Designing a minibinder against a putative Roseobacteraceae acetyltransferase

The target is a putative acetyltransferase from Roseobacteraceae, possibly one domain of it: MIAISIRKGDPLSADGRRLLEASQAYLRSLYPPEDNYFLSIEALADPSITFLIAYDDTAALGCVALADKGEYGEVKSLWVDPNTRGKSVGAALMETLEGRARARKLKMLKLETGDTLHAAHRLYKRVGYTICGPFGDYREGPHSVFMEKALA

The starting binder has 89 residues: QDDDDLDDDVDELLRLLQKNGFSPDTIEYVLDKFRKYAGDDDVEDIIFRFKDKKSDSYYRITFDRLKGAFAFYKKKFRDDDDDDDDFFQ

This is the structural model for those sequences.
């Protein structure tokens, strides 16, 4: 039996920094700097961003951020600790993020993800995202996949 | 008027667990976890997962604080666990 809570968090907290530094180190190991679009930890603390952390009791398991862009919400910095298996943490984070987006009256969610991040692609498709073109200031690139979900 | 939303939610969860045949020990554990998590203002959602030892399935109960609502469903073990063991962006 597993009990998980999803909480509003602070990217500058010890838990936030640990999760985000791990995520950024992983992405740097896969892609050169010009192909990474993650926000700095300080940028994630902006008031327009809702930062969520998943917990098993006091243990932080993963995180995700919702950036309110007005016309859409952008999903950023989804990360699940590699030692966290069989707990559905990624799906739970995405479900809570979607609820927060609806509460903000956002009609669309969009994201950019790396082309080789196959587990992320499977999760996004399972929760209803579909491939789209670049959005906002993004441009087409060899390692970027863009996805979107309309919110009813 | 004393409207204690937490007590109302606990009562709803208790009824859901009893209706679905959960053991008294499981019910006690789940209610204790729920009171602890739901009493904390920074909690948005709470998720419980239970393995069915006789099938490749598990049960999930989710609480959405914004809606004040529970959802209960049964999921296949393989469909959920395989997708949650990797890193994401």

Binder residues 44 to 49 run along the target's first strand, pairing backbones with target I2, I4 and I6. A binder helix lies near target A3 and D57, an acidic loop meets target R7, and the acidic tail reaches toward target R122 and R126. All structures and changes in binding here are predictions, not measurements. Each design makes swaps in the working design, the best binder so far.

With the starting binder as the baseline, L66Q with Q89D is predicted to leave affinity about level. Q66 gains a hydrogen bond to target R100, while residue 89 leaves target L27 for K76 and S77. Neither swap is kept.

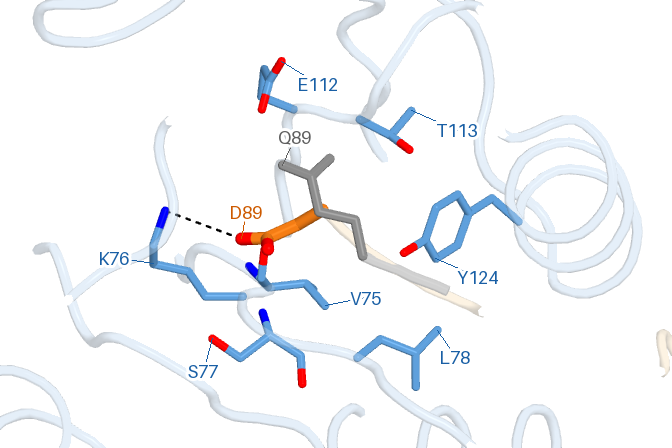
Q89D near target K76 and S77, with the old side chain gray, the new one orange and target residues blue. Each close-up shows one of several predicted models, with close polar atoms joined by dashes; the text counts only contacts that most of the models share.

Relative to the working design, Y37H with D42E makes a far poorer predicted binder. Y37 lies against target A3, S5 and D57, whereas the smaller histidine only hydrogen-bonds to target R7. E42 retains the charge of D42 but loses its salt bridge to that arginine. Either swap could be responsible.

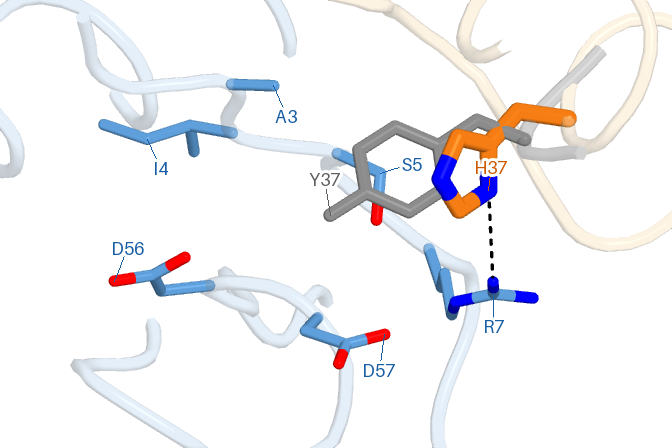
Y37H among target A3, S5, R7 and D57.

The variant carrying D45L and I47V shows a predicted affinity gain. Both strand positions keep their backbone pairing. L45 gives up a hydrogen bond to target T96 and packs against I6, A92 and E95, while V47 settles against target I4. Leucine plausibly suits this largely nonpolar patch better than a charge does, though the credit cannot be divided. This becomes the working design.

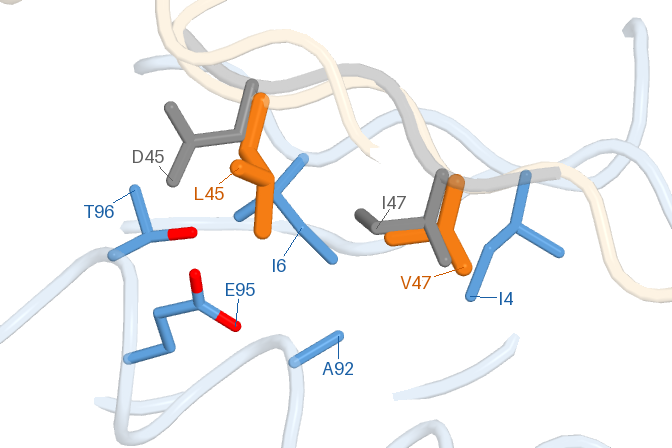
D45L and I47V beside target I4, I6, A92, E95 and T96.

Against this new baseline, E44P with D86G is predicted to lower affinity sharply, and no reliable bound structure emerges. E44 pairs its backbone with target I6, and proline, lacking an amide hydrogen, probably disrupts that pairing. Glycine also removes the charge with which D86 meets target R85.

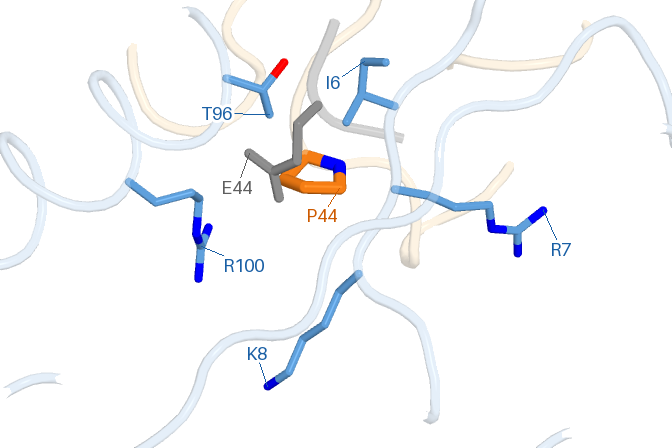
E44P with target I6, K8, T96 and R100.

Compared with the working design, Y37F with L45K gives a poorer predicted binder. Without the tyrosine hydroxyl, F37 still packs on the target strand but loses hydrogen bonds to the backbone of target A3 and D57. K45 slips away from target A92, and the neighboring E44 loses its salt bridges.

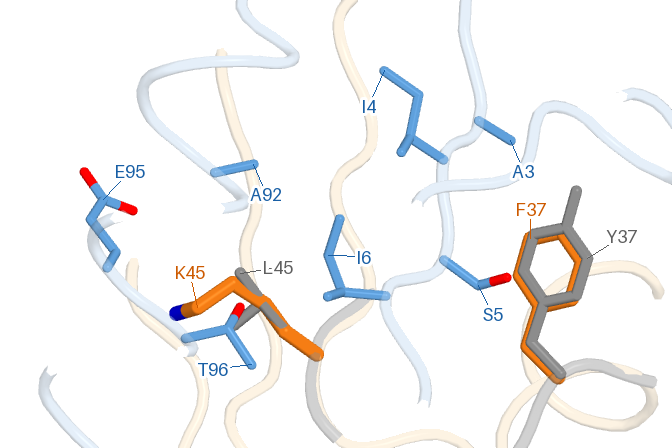
L45K and Y37F along target A3 to I6, with A92, E95 and T96.

The D42T and L45I variant shows a large predicted loss. T42 gives up both the salt bridge to target R7 and the backbone bond to target K8, apparently loosening the loop. I45, branched closer to the backbone than leucine, stops packing on target I6 and A92.

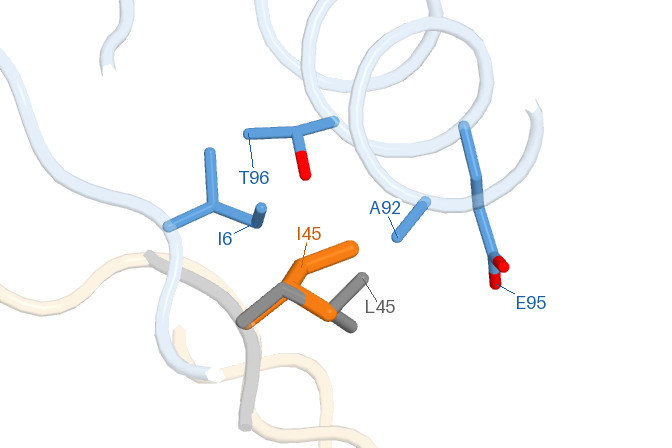
L45I beside target I6, A92, E95 and T96.

Taking the working design as the baseline, I46L with D84P lowers predicted affinity. L46 gains packing on target S5, but P84 trades a salt bridge with target R126 for a backbone bond to S88. Binder Y37 also loses some of its hold on the target strand, so the cause is uncertain.

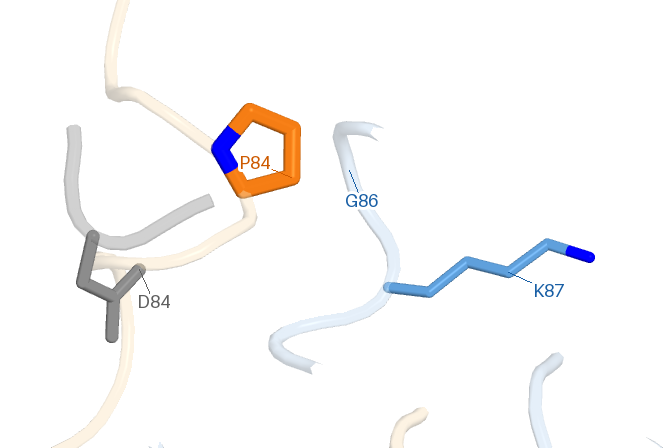
D84P near target G86 and K87, with the old binder laid onto the new pose.

Relative to the working design, V43K with D84K is expected to bind far more weakly. V43 rests on target S5 and R7, and lysine brings a positive charge beside that arginine, probably repelling it. Binder D40 and D42 lose bonds nearby, and K84 abandons the salt bridge to target R126.

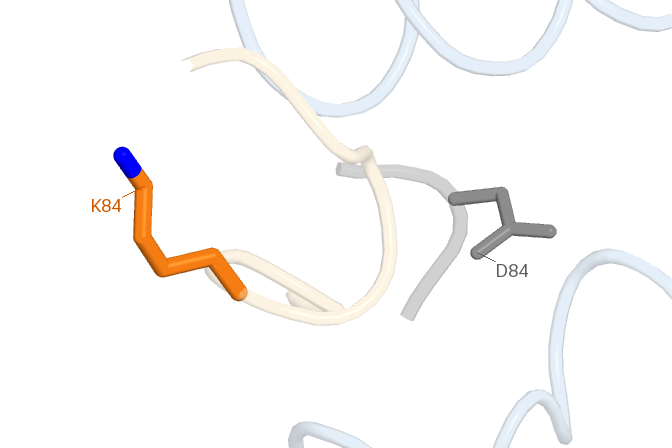
D84K, with the old binder laid onto the new pose and no target residue near enough to draw.

For D85E with F87W, the prediction is near parity. E85 exchanges hydrogen bonds around target S88 for a salt bridge to R85. The larger W87 moves from target Y26, W79 and P82 toward L78, A119, A120 and L123. The tail rearranges without clear benefit, so the working design stands.

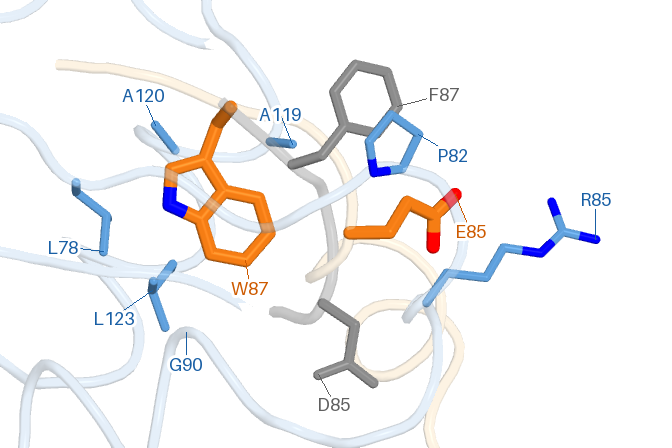
F87W and D85E among target L78, R85, A119, A120 and L123.

From the same baseline, E44Q with F87L holds predicted affinity about steady. Q44 loses the salt bridges to target K8 and R100 but keeps its backbone pairing, packs on both residues and hydrogen-bonds to R100. This suggests that the charge at 44 is dispensable. L87 only grazes the target, at no evident cost.

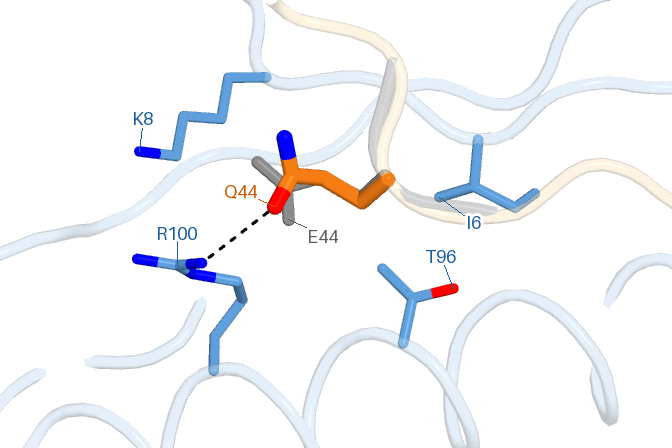
E44Q with target I6, K8, T96 and R100.

Beside the working design, L45M with D86E is modelled as a roughly equivalent binder. Methionine, flexible and nonpolar, keeps the packing on target I6 and E95 and touches T96 in place of A92. E86 lets go of target R85, a salt bridge that seems to matter little.

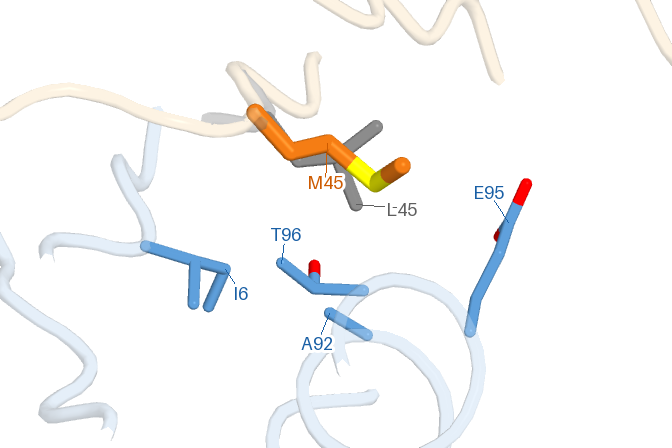
L45M beside target I6, A92, E95 and T96.

The Y29D and F87I variant also comes out near predicted parity. D29 largely withdraws from target M1, which binder K33 now touches instead of target D57. I87 loses the aromatic ring's packing but keeps its backbone bond to target V80. Neither ring appears essential.

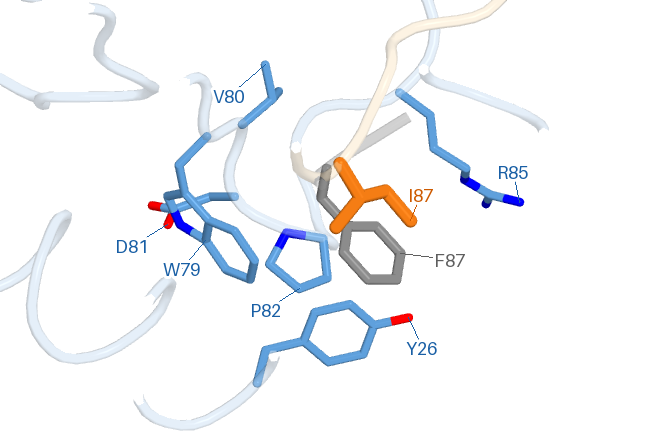
F87I near target Y26, W79, V80 and P82.

With the baseline unchanged, D85T with Q89D leaves predicted affinity much as it was. T85 moves from around target S88 to L78 and L123. D89 gives up backbone pairing with target L78 and finds a salt bridge to K76, but sits near the like charge of target E112, which may offset it.

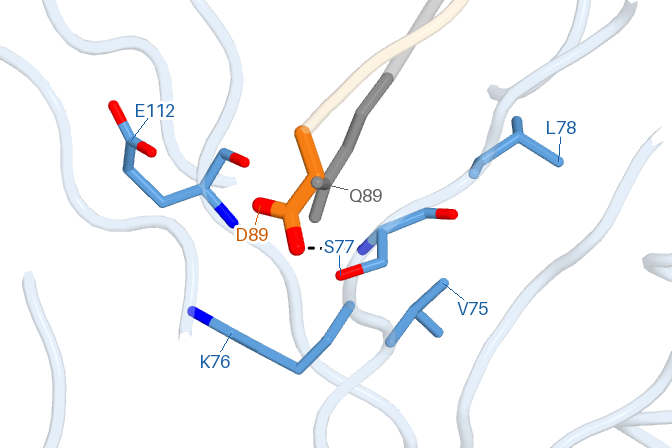
Q89D near target K76, L78 and E112, with the old binder laid onto the new pose.

Relative to the working design, K33E with F88M makes a weaker predicted binder. The charge reversal removes the salt bridge to target D57, and M88 loses the ring's packing on target Y26, W79 and A119. That bridge also vanishes in the Y29D design without penalty, so its loss alone is an unlikely explanation.

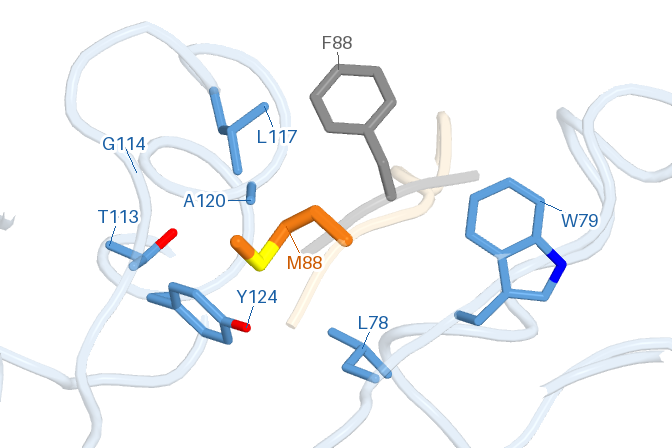
F88M near target L78, W79 and L117.

The E44L and L66Q variant yields a predicted affinity gain. L44 keeps the backbone bond to target I6 and, in place of salt bridges, packs against target K8, T96 and R100. The long carbon stems of lysine and arginine can serve as a nonpolar surface. Q66, like the leucine before it, hardly reaches the target, so L44 is the likelier contributor. Both swaps enter the working design.

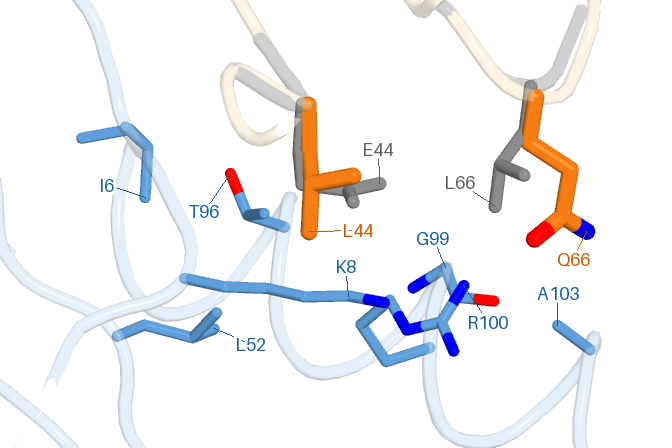
E44L and L66Q with target I6, K8, T96, R100 and A103.

With this updated baseline, T62I with Q89D is predicted to reduce affinity. Residue 62 only brushes target E95 before and after, and D89 adds contact with target S77. However, binder R60 loses its salt bridge to target E95, and binder D64 comes close to that like charge. Since earlier designs tolerate Q89D, this disturbance may be the cause.

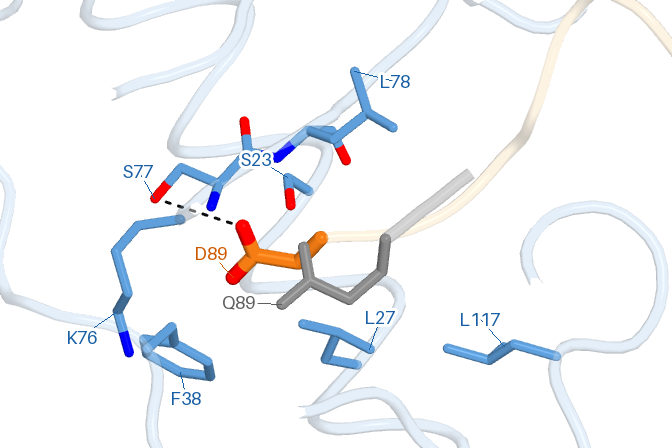
Q89D near target K76, S77 and L78.

Compared with the working design, Y29F with F48M is expected to bind less well. F29 still rests on target M1, and M48 touches target M1 as well as A3. The distant binder Q89 loses its backbone bond to target L78, but the contacts offer no clear explanation.

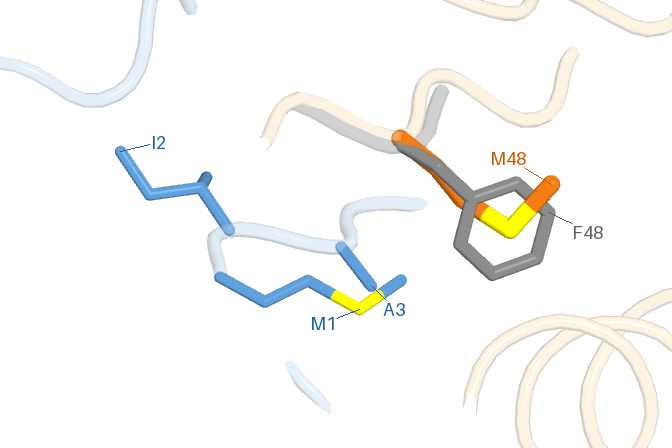
F48M beside target M1, I2 and A3.

The D40M and Q89I variant sits at about predicted parity. M40 packs on target R7, but both it and binder D42 are left without salt bridges there. I89 nestles among target S23, Y26, L27, W79 and L117. Gain and loss may cancel, and neither swap is kept.

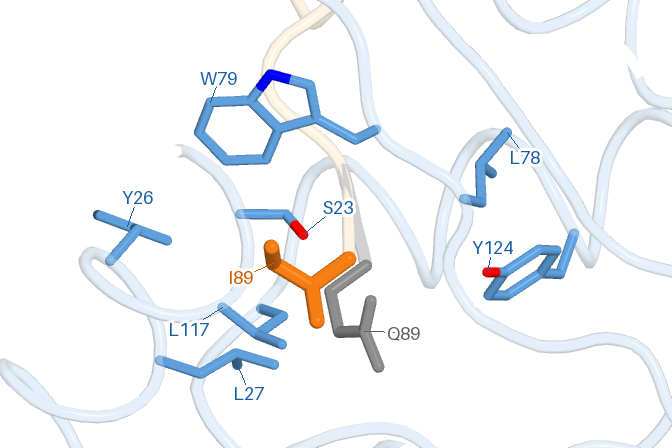
Q89I among target S23, Y26, L27, W79 and L117.

The best design overall carries E44L, D45L, I47V and L66Q. It has a confidently modelled interface and is predicted to bind far better than the starting binder: QDDDDLDDDVDELLRLLQKNGFSPDTIEYVLDKFRKYAGDDDVLLIVFRFKDKKSDSYYRITFDRQKGAFAFYKKKFRDDDDDDDDFFQ

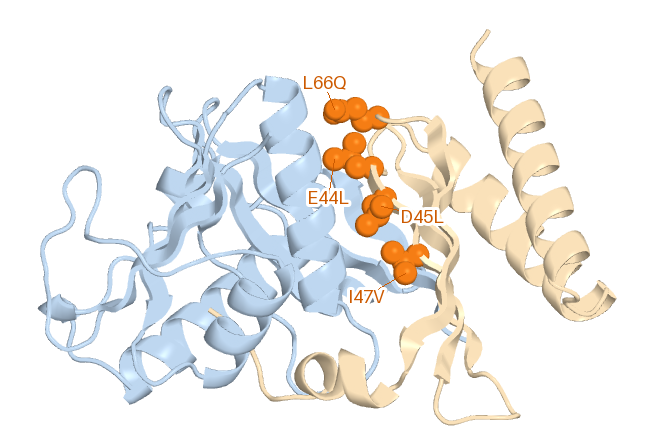
The final complex, with the target pale blue, the binder pale orange and the side chains that differ from the start as orange spheres.

The predictions favor a binder strand that pairs with target I2, I4 and I6 and presents nonpolar side chains: leucine at 44 against target K8, T96 and R100, leucine or methionine at 45 against target I6 and E95, and valine at 47 against target I4. Around that strand, they favor keeping binder Y37 by target S5 and D57, D42 by target R7 and K8, V43 on target S5 and R7, and R60 opposite target E95. The tail accepts many swaps at 85, 87 and 89 without clear gain, though designs that replace D84 or F88 fare worse.

The predictions argue against proline at 44, lysine or isoleucine at 45, a positive charge beside target R7, and replacing Y37 or D42. Because every swap is tested with a partner, each of these preferences remains an inference.